A tryptophan sits at the very end of the target chain, offering a binder its broad aromatic ring. The rest of the site includes a largely hydrophobic strand near the start of the chain and the helix that follows it. The target is an SDR family NAD(P)-dependent oxidoreductase from Bacteroidota, possibly just one domain of it, and the binder is an 86-residue minibinder.

Target sequence: MDVTLITGASDGIGKALATQLAERKHNLLLVARSADKLDRLCTQLTKTYGIQAHYIPADLSKPDAAGQVYEECQKKKADNYAVGQQCRHWLQW

Starting binder: SKRFRLLVVDEERDIVVEVEVTIRRDENGELRGSPRILRRNAEVEVEVRFIEGSLVVSIRARKDGHSQLVIFVFSPEQVERILNSN

Here is the predicted structure of the unmutated complex.
Amino acid sequence: MDVTLITGASDGIGKALATQLAERKHNLLLVARSADKLDRLCTQLTKTYGIQAHYIPADLSKPDAAGQVYEECQKKKADNYAVGQQCRHWLQW
Amino acid sequence: SKRFRLLVVDEERDIVVEVEVTIRRDENGELRGSPRILRRNAEVEVEVRFIEGSLVVSIRARKDGHSQLVIFVFSPEQVERILNSN
Repeated sequence: MDVTLITGASDGIGKALATQLAERKHNLLLVARSADKLDRLCTQLTKTYGIQAHYIPADLSKPDAAGQVYEECQKKKADNYAVGQQCRHWLQW
Repeated sequence: SKRFRLLVVDEERDIVVEVEVTIRRDENGELRGSPRILRRNAEVEVEVRFIEGSLVVSIRARKDGHSQLVIFVFSPEQVERILNSN
């Protein structure tokens, strides 16, 4: 199952892009700092558009962010097979 | 101008794409950005846009009938940090 990864997704332009892609029936993996904003957004997008929406809280401006995202994906893989398949995307700064 | 690299890897689909993004302010103070594909083993489309001070880089890779889309969004504050870094 294909999932579109969007960083910076919890507000501003990233949130707007996530919403537009959900409307176009993209399944999403959202990465941003605020877990609370991401959870609310993913819940709203799933309810409104019927897509799969998952999130990983992370600050991608930090040097260890890619490793942090990878570790969170491994945890979610243990709890959710679909999320685990999408954890191979990397950001390098 | 400043440069940074973005890496997209999908091991299940055997996709590897590395893109260098250059950003700068021109002589009129306007933000400019351009991509350069450093490495790919897939068909790749890259778009670099500035929207209200945010930087949006979209990378779409296609290989063997599969398509992956990754969108990197940098806030205006992150853009300024990049432009002002040493």

All structures and outcomes here are computed predictions, and none comes from an experiment.

At the start, binder residues 69 to 74, in its sixth strand, run alongside the target, making backbone hydrogen bonds to target Leu5 and Thr7, with binder Phe74 resting on that tryptophan, Trp93. The binder's fourth and fifth strands meet the target helix at Ile13 and Leu17, while its first strand lies by target His89 and Trp90. Each trial mutates the parent, the best design so far, and is compared with it.

What does Val8→Leu do in the binder's first strand? Predicted affinity is about the same, so the parent stays. Valine only grazes target Trp90, and the longer leucine finds no lasting contact.

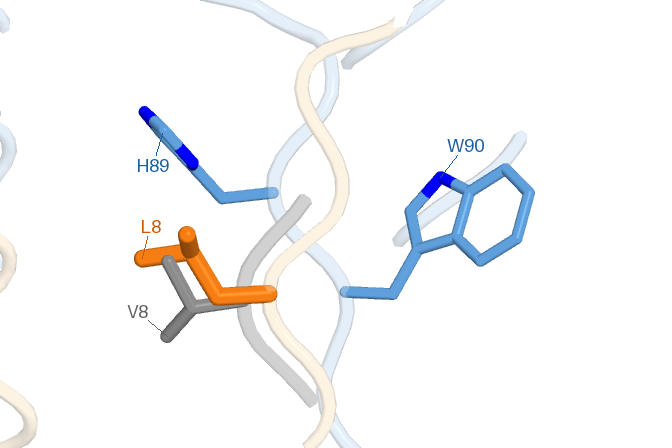
Val8→Leu, with the old side chain in gray, the new one in orange, and target His89 and Trp90 in blue. Throughout, dashed lines are the polar contacts of just the one model drawn; the discussion ignores those that don't recur across predictions.

How does Phe74→Ile fare in the sixth strand? It is predicted to bind about as well as the parent and is not kept. The ring's packing on target Trp93 gives way to a light touch on Leu91. The pose shifts, with binder Glu12 gaining a salt bridge to target Lys77, and binder Arg13 and Phe72 settling against target Gln85 and His89, respectively. These gains may offset the loss.

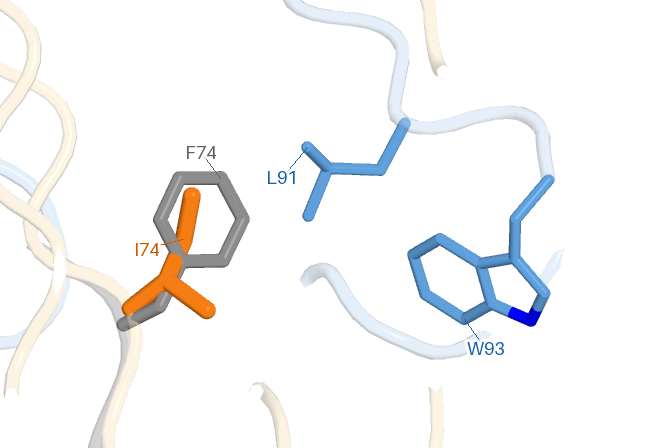
Phe74→Ile beside target Leu91 and Trp93.

What happens with Arg13→Ser, in the loop after the first strand? The mutation is expected neither to help nor to hurt, and is set aside. Arginine's salt bridge to target Asp2 disappears, and serine makes no steady contact. Elsewhere, binder Phe72 picks up target His89, and binder Phe74 picks up target Leu91.

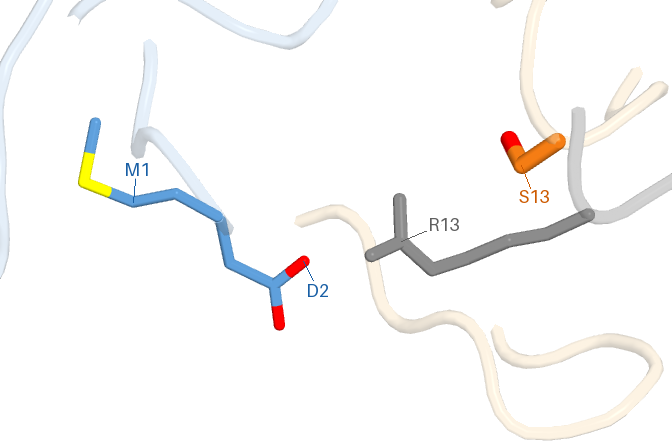
Arg13→Ser near target Met1 and Asp2.

And Arg13→Thr at the same spot? Predicted affinity again holds level, leaving the parent in place. This time the salt bridge goes with no new contacts to compensate, which suggests that it contributes little, as is common for charge pairs exposed to water.

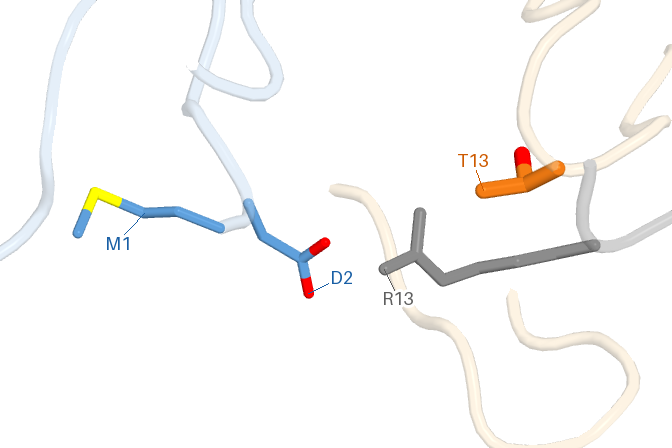
Arg13→Thr near target Met1 and Asp2.

What comes of pairing Glu52→Tyr, in a loop, with Val70→Ser, in the sixth strand? The pair is predicted to bind much like the parent, and neither mutation is kept. Glu52 brushes target Ile13, whereas tyrosine has no stable partner. Val70 rests against target Leu5 and His89, but the small, polar serine only skims Leu5, and the pose shifts. Strand pairing uses the backbone, which may explain why this side chain can change.

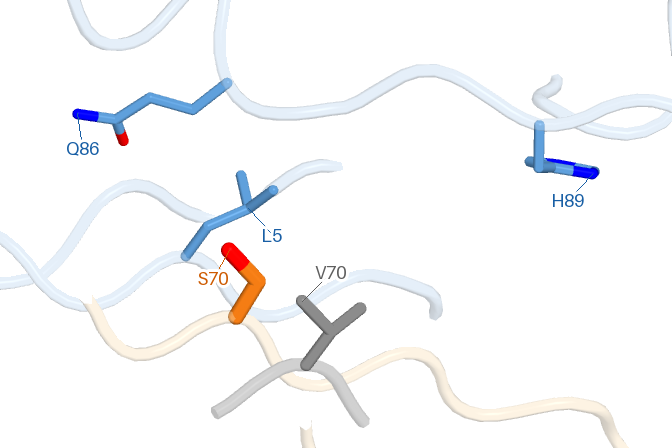
Val70→Ser with target Leu5, Gln86 and His89.

How does the sixth strand respond to Val73→Lys? This design is predicted to bind far more weakly and is discarded. Valine lies against target Gly14 while its backbone hydrogen-bonds to target Thr7. With lysine, the binder cannot be placed reliably, so there are no new contacts to read. Glycine lets a neighbor come very close, and a long, charged side chain probably fits poorly in such a snug spot.

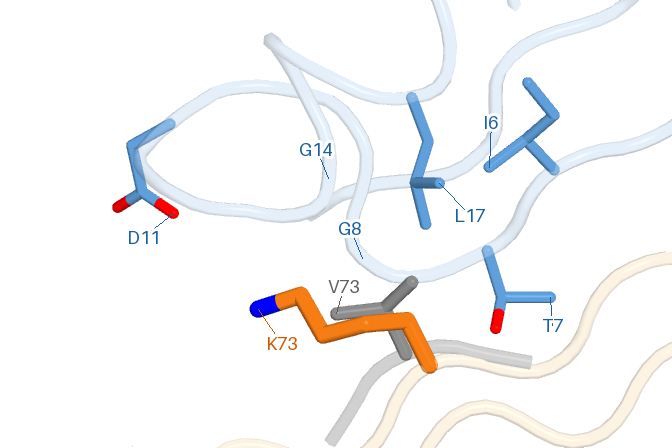
Val73→Lys among target Ile6, Thr7, Gly8, Asp11, Gly14 and Leu17.

What about Leu7→Val in the first strand? Predicted binding is essentially unchanged, and leucine stays. Both side chains lean on target Trp90, so the smaller hydrophobic residue seems to do the same job.

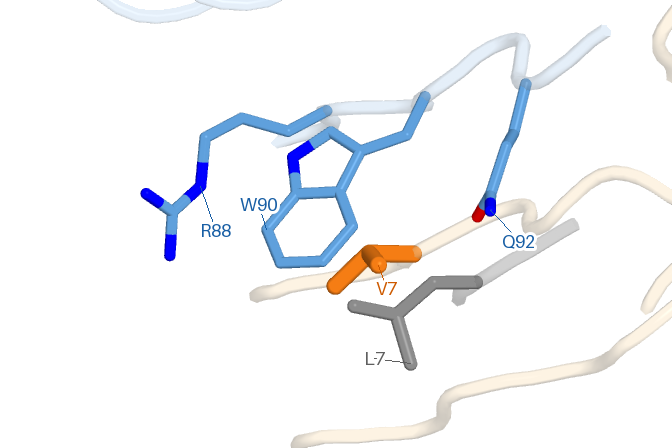
Leu7→Val beside target Arg88, Trp90 and Gln92.

What does Val9→Arg do, further along that strand? Predicted affinity is higher, and this design becomes the parent. Valine makes a backbone-to-backbone hydrogen bond with target His89, while arginine instead lies against target Arg88. Two arginines can stack despite their like charges, but this exchange of contacts does not clearly explain the gain.

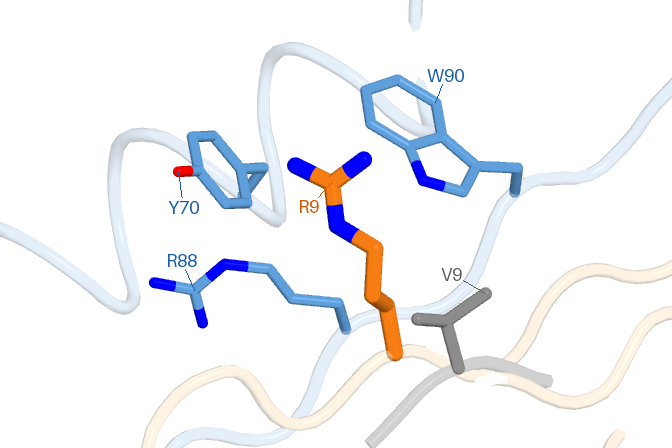
Val9→Arg with target Tyr70, Arg88 and Trp90.

How does Arg13→Leu fare in the new parent? It is expected to be an equally good binder, give or take, and is not adopted. Leucine cannot form the salt bridge to target Asp2 and finds no other regular contact. A hydrogen bond from binder Gln68 to the backbone of target Val3 also goes, at no evident cost.

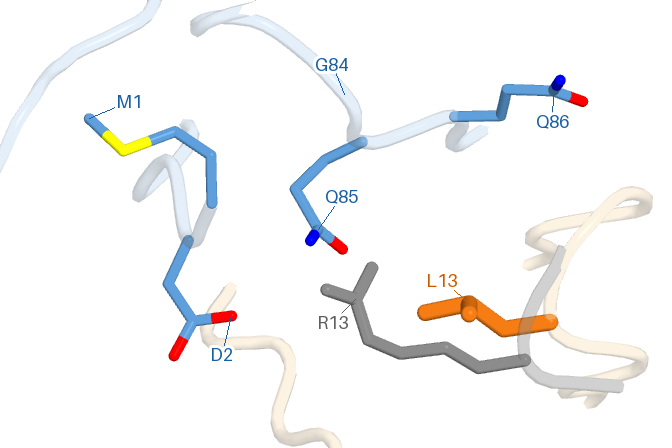
Arg13→Leu with target Met1, Asp2, Gly84, Gln85 and Gln86.

What follows from Glu12→Pro in the loop together with Phe74→Tyr in the sixth strand? The design is predicted to bind more tightly, and both mutations pass into the parent. Glu12 has a salt bridge to target Lys77 and sits against Lys77, Gly84 and Gln85, whereas proline rests on target Val83. Phe74 contacts target Leu91 and Trp93, whereas tyrosine lies against target His89 and hydrogen-bonds to it. Proline may stiffen the loop, and tyrosine's hydroxyl suits a histidine partner, but the trial cannot tell us which mutation deserves the credit.

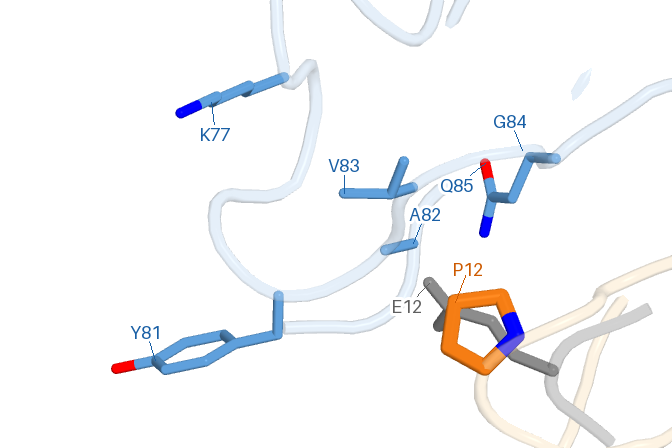
Glu12→Pro with target Lys77, Val83, Gly84 and Gln85.

What if the loop takes both Glu11→Gln and Arg13→Gln? Predicted affinity hardly moves, and the parent stands. Position 11 trades a hydrogen bond to target Tyr70 for a glancing contact with target His89. Position 13 loses its bridge to target Asp2, and binder Gln68 lets go of target Val3. None of these polar links appears essential.

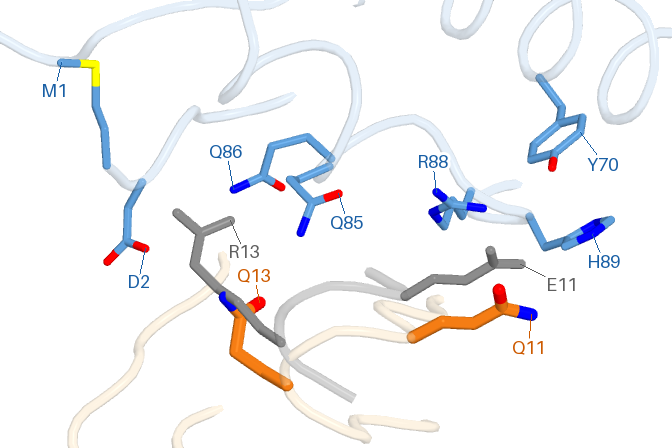
Glu11→Gln and Arg13→Gln with target residues including Asp2, Tyr70 and His89.

What does Arg9→Val, restoring the original residue, do now? It is predicted to bind about as tightly as the parent, which keeps its arginine. In this parent, Arg9 pairs its backbone with that of target Gln86, and valine holds no steady contact. The earlier advantage of arginine may depend on its surroundings, which now include binder Pro12 and Tyr74.

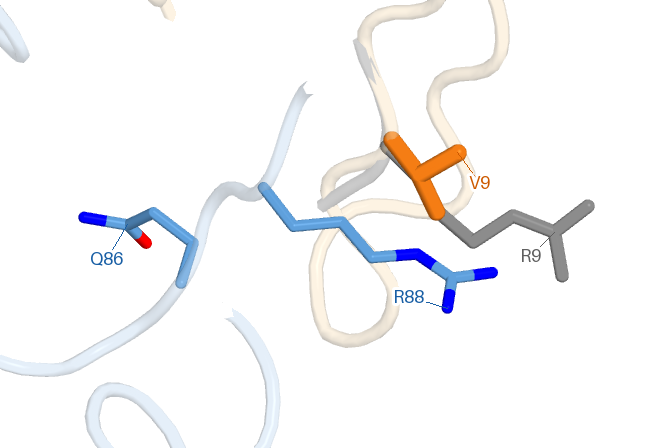
Arg9→Val near target Gln86 and Arg88.

And what of reversing the charge with Arg9→Glu? No real change in binding is predicted, so arginine remains. The backbone bond to target Gln86 is lost with nothing in its place, as is the link from binder Gln68 to target Val3. Positive, hydrophobic and negative side chains all fare alike here, which argues against a need for any particular charge.

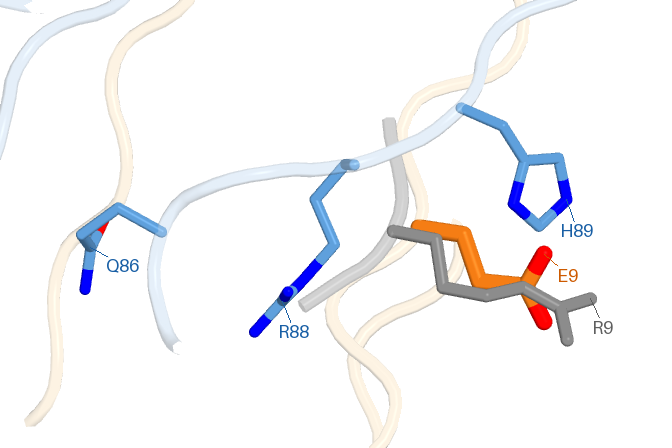
Arg9→Glu near target Gln86, Arg88 and His89.

How does Phe4→Met play out, early in the first strand? Expected affinity stays close to the parent's, and the mutation is left behind. Both residues press against target Leu91, suggesting that a flexible hydrophobic chain can stand in for the ring.

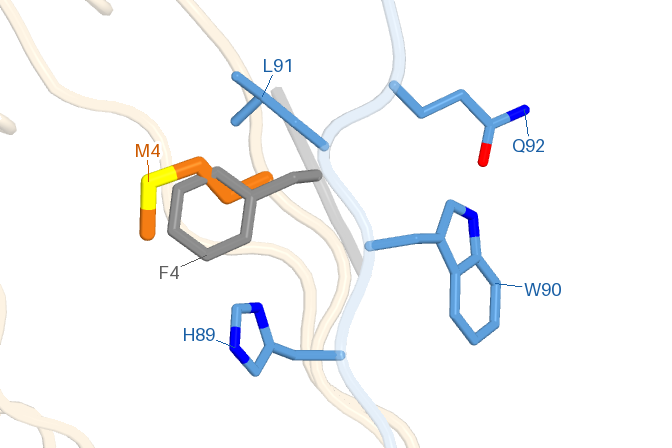
Phe4→Met beside target His89, Trp90, Leu91 and Gln92.

What does Phe72→His do in the sixth strand? The result is expected to be a stronger binder and becomes the parent. Phenylalanine lies against target Thr7 and Cys87, while histidine hydrogen-bonds to Thr7. Next door, the bond from binder Val73 to target Thr7 becomes a backbone-to-backbone one, and Val73 gains packing against target Gly8 and Ile13. Binder Gln68 loses its bond to target Val3. A smaller, polar ring plausibly suits the threonine and lets this end of the strand settle closer.

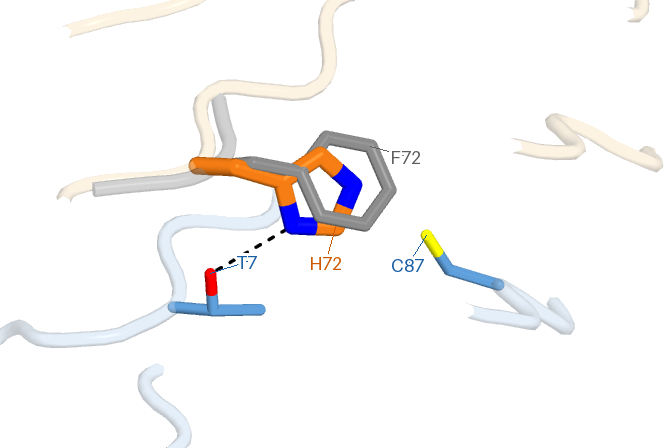
Phe72→His beside target Thr7 and Cys87.

What is the effect of Arg5→His in the first strand? It is predicted to bind neither better nor worse, and is not carried forward. Arginine only just reaches target Gln92, and histidine makes no persistent contact. The pose shifts, but there seems to be little at this position to lose.

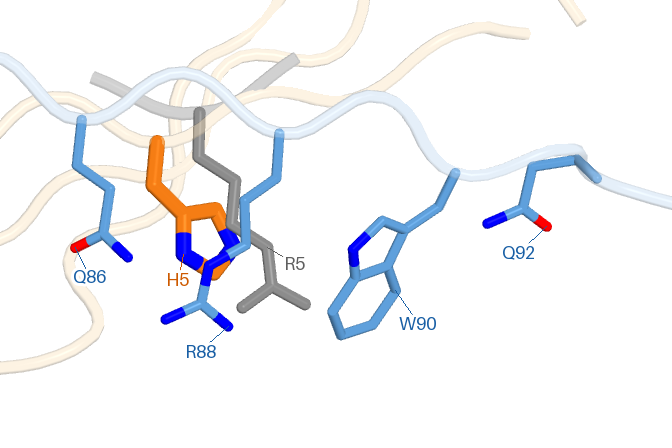
Arg5→His with target Gln86, Arg88, Trp90 and Gln92.

How does Val56→Tyr fare in the fifth strand? Predicted affinity is lower, so valine stays. Both side chains rest on Leu17 in the target helix, but with tyrosine the pose shifts. The likely reason is bulk, with the large ring keeping the contact only by moving the binder out of its preferred position.

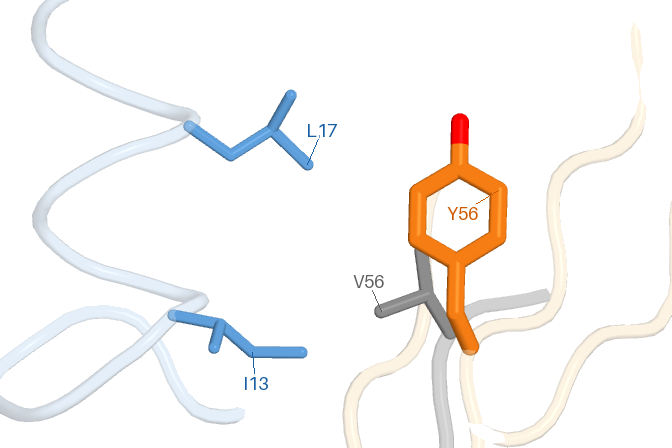
Val56→Tyr beside target Ile13 and Leu17.

The best design overall carries Val9→Arg, Glu12→Pro, Phe72→His and Phe74→Tyr. It is predicted to bind far better than the starting design, and its interface is modelled with confidence.

Final binder: SKRFRLLVRDEPRDIVVEVEVTIRRDENGELRGSPRILRRNAEVEVEVRFIEGSLVVSIRARKDGHSQLVIHVYSPEQVERILNSN

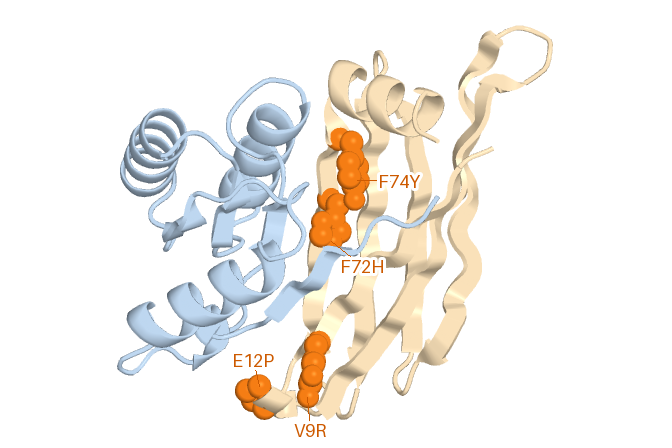
The whole final complex, with the target in pale blue, the binder in pale orange, and side chains that differ from the start as orange spheres.

For this target, the predictions favor a binder that pairs a strand with target Leu5 and Thr7, here through the backbones of binder Leu69, Ile71 and Val73. Aliphatic side chains at binder positions 69 and 71 cover target Thr4 and Ile6, a hydrogen-bonding histidine at 72 suits target Thr7, and a compact valine at 73 fits against target Gly8, Ile13 and Gly14. Binder Ile51, Ser54 and Val56 meet the target helix with modestly sized side chains, while binder Lys2, Phe4 and Ile82 gather around target Trp93.

The predictions also favor binder Pro12 and Tyr74 as a pair, although neither is among the main contacts of the final model, and Arg9 appears replaceable once they are present. The first strand and the loop after it tolerate a range of mutations, including loss of the salt bridge to target Asp2. What the predictions advise against is crowding the target helix, whether with a bulky ring at binder position 56 or, above all, a long, charged side chain at 73.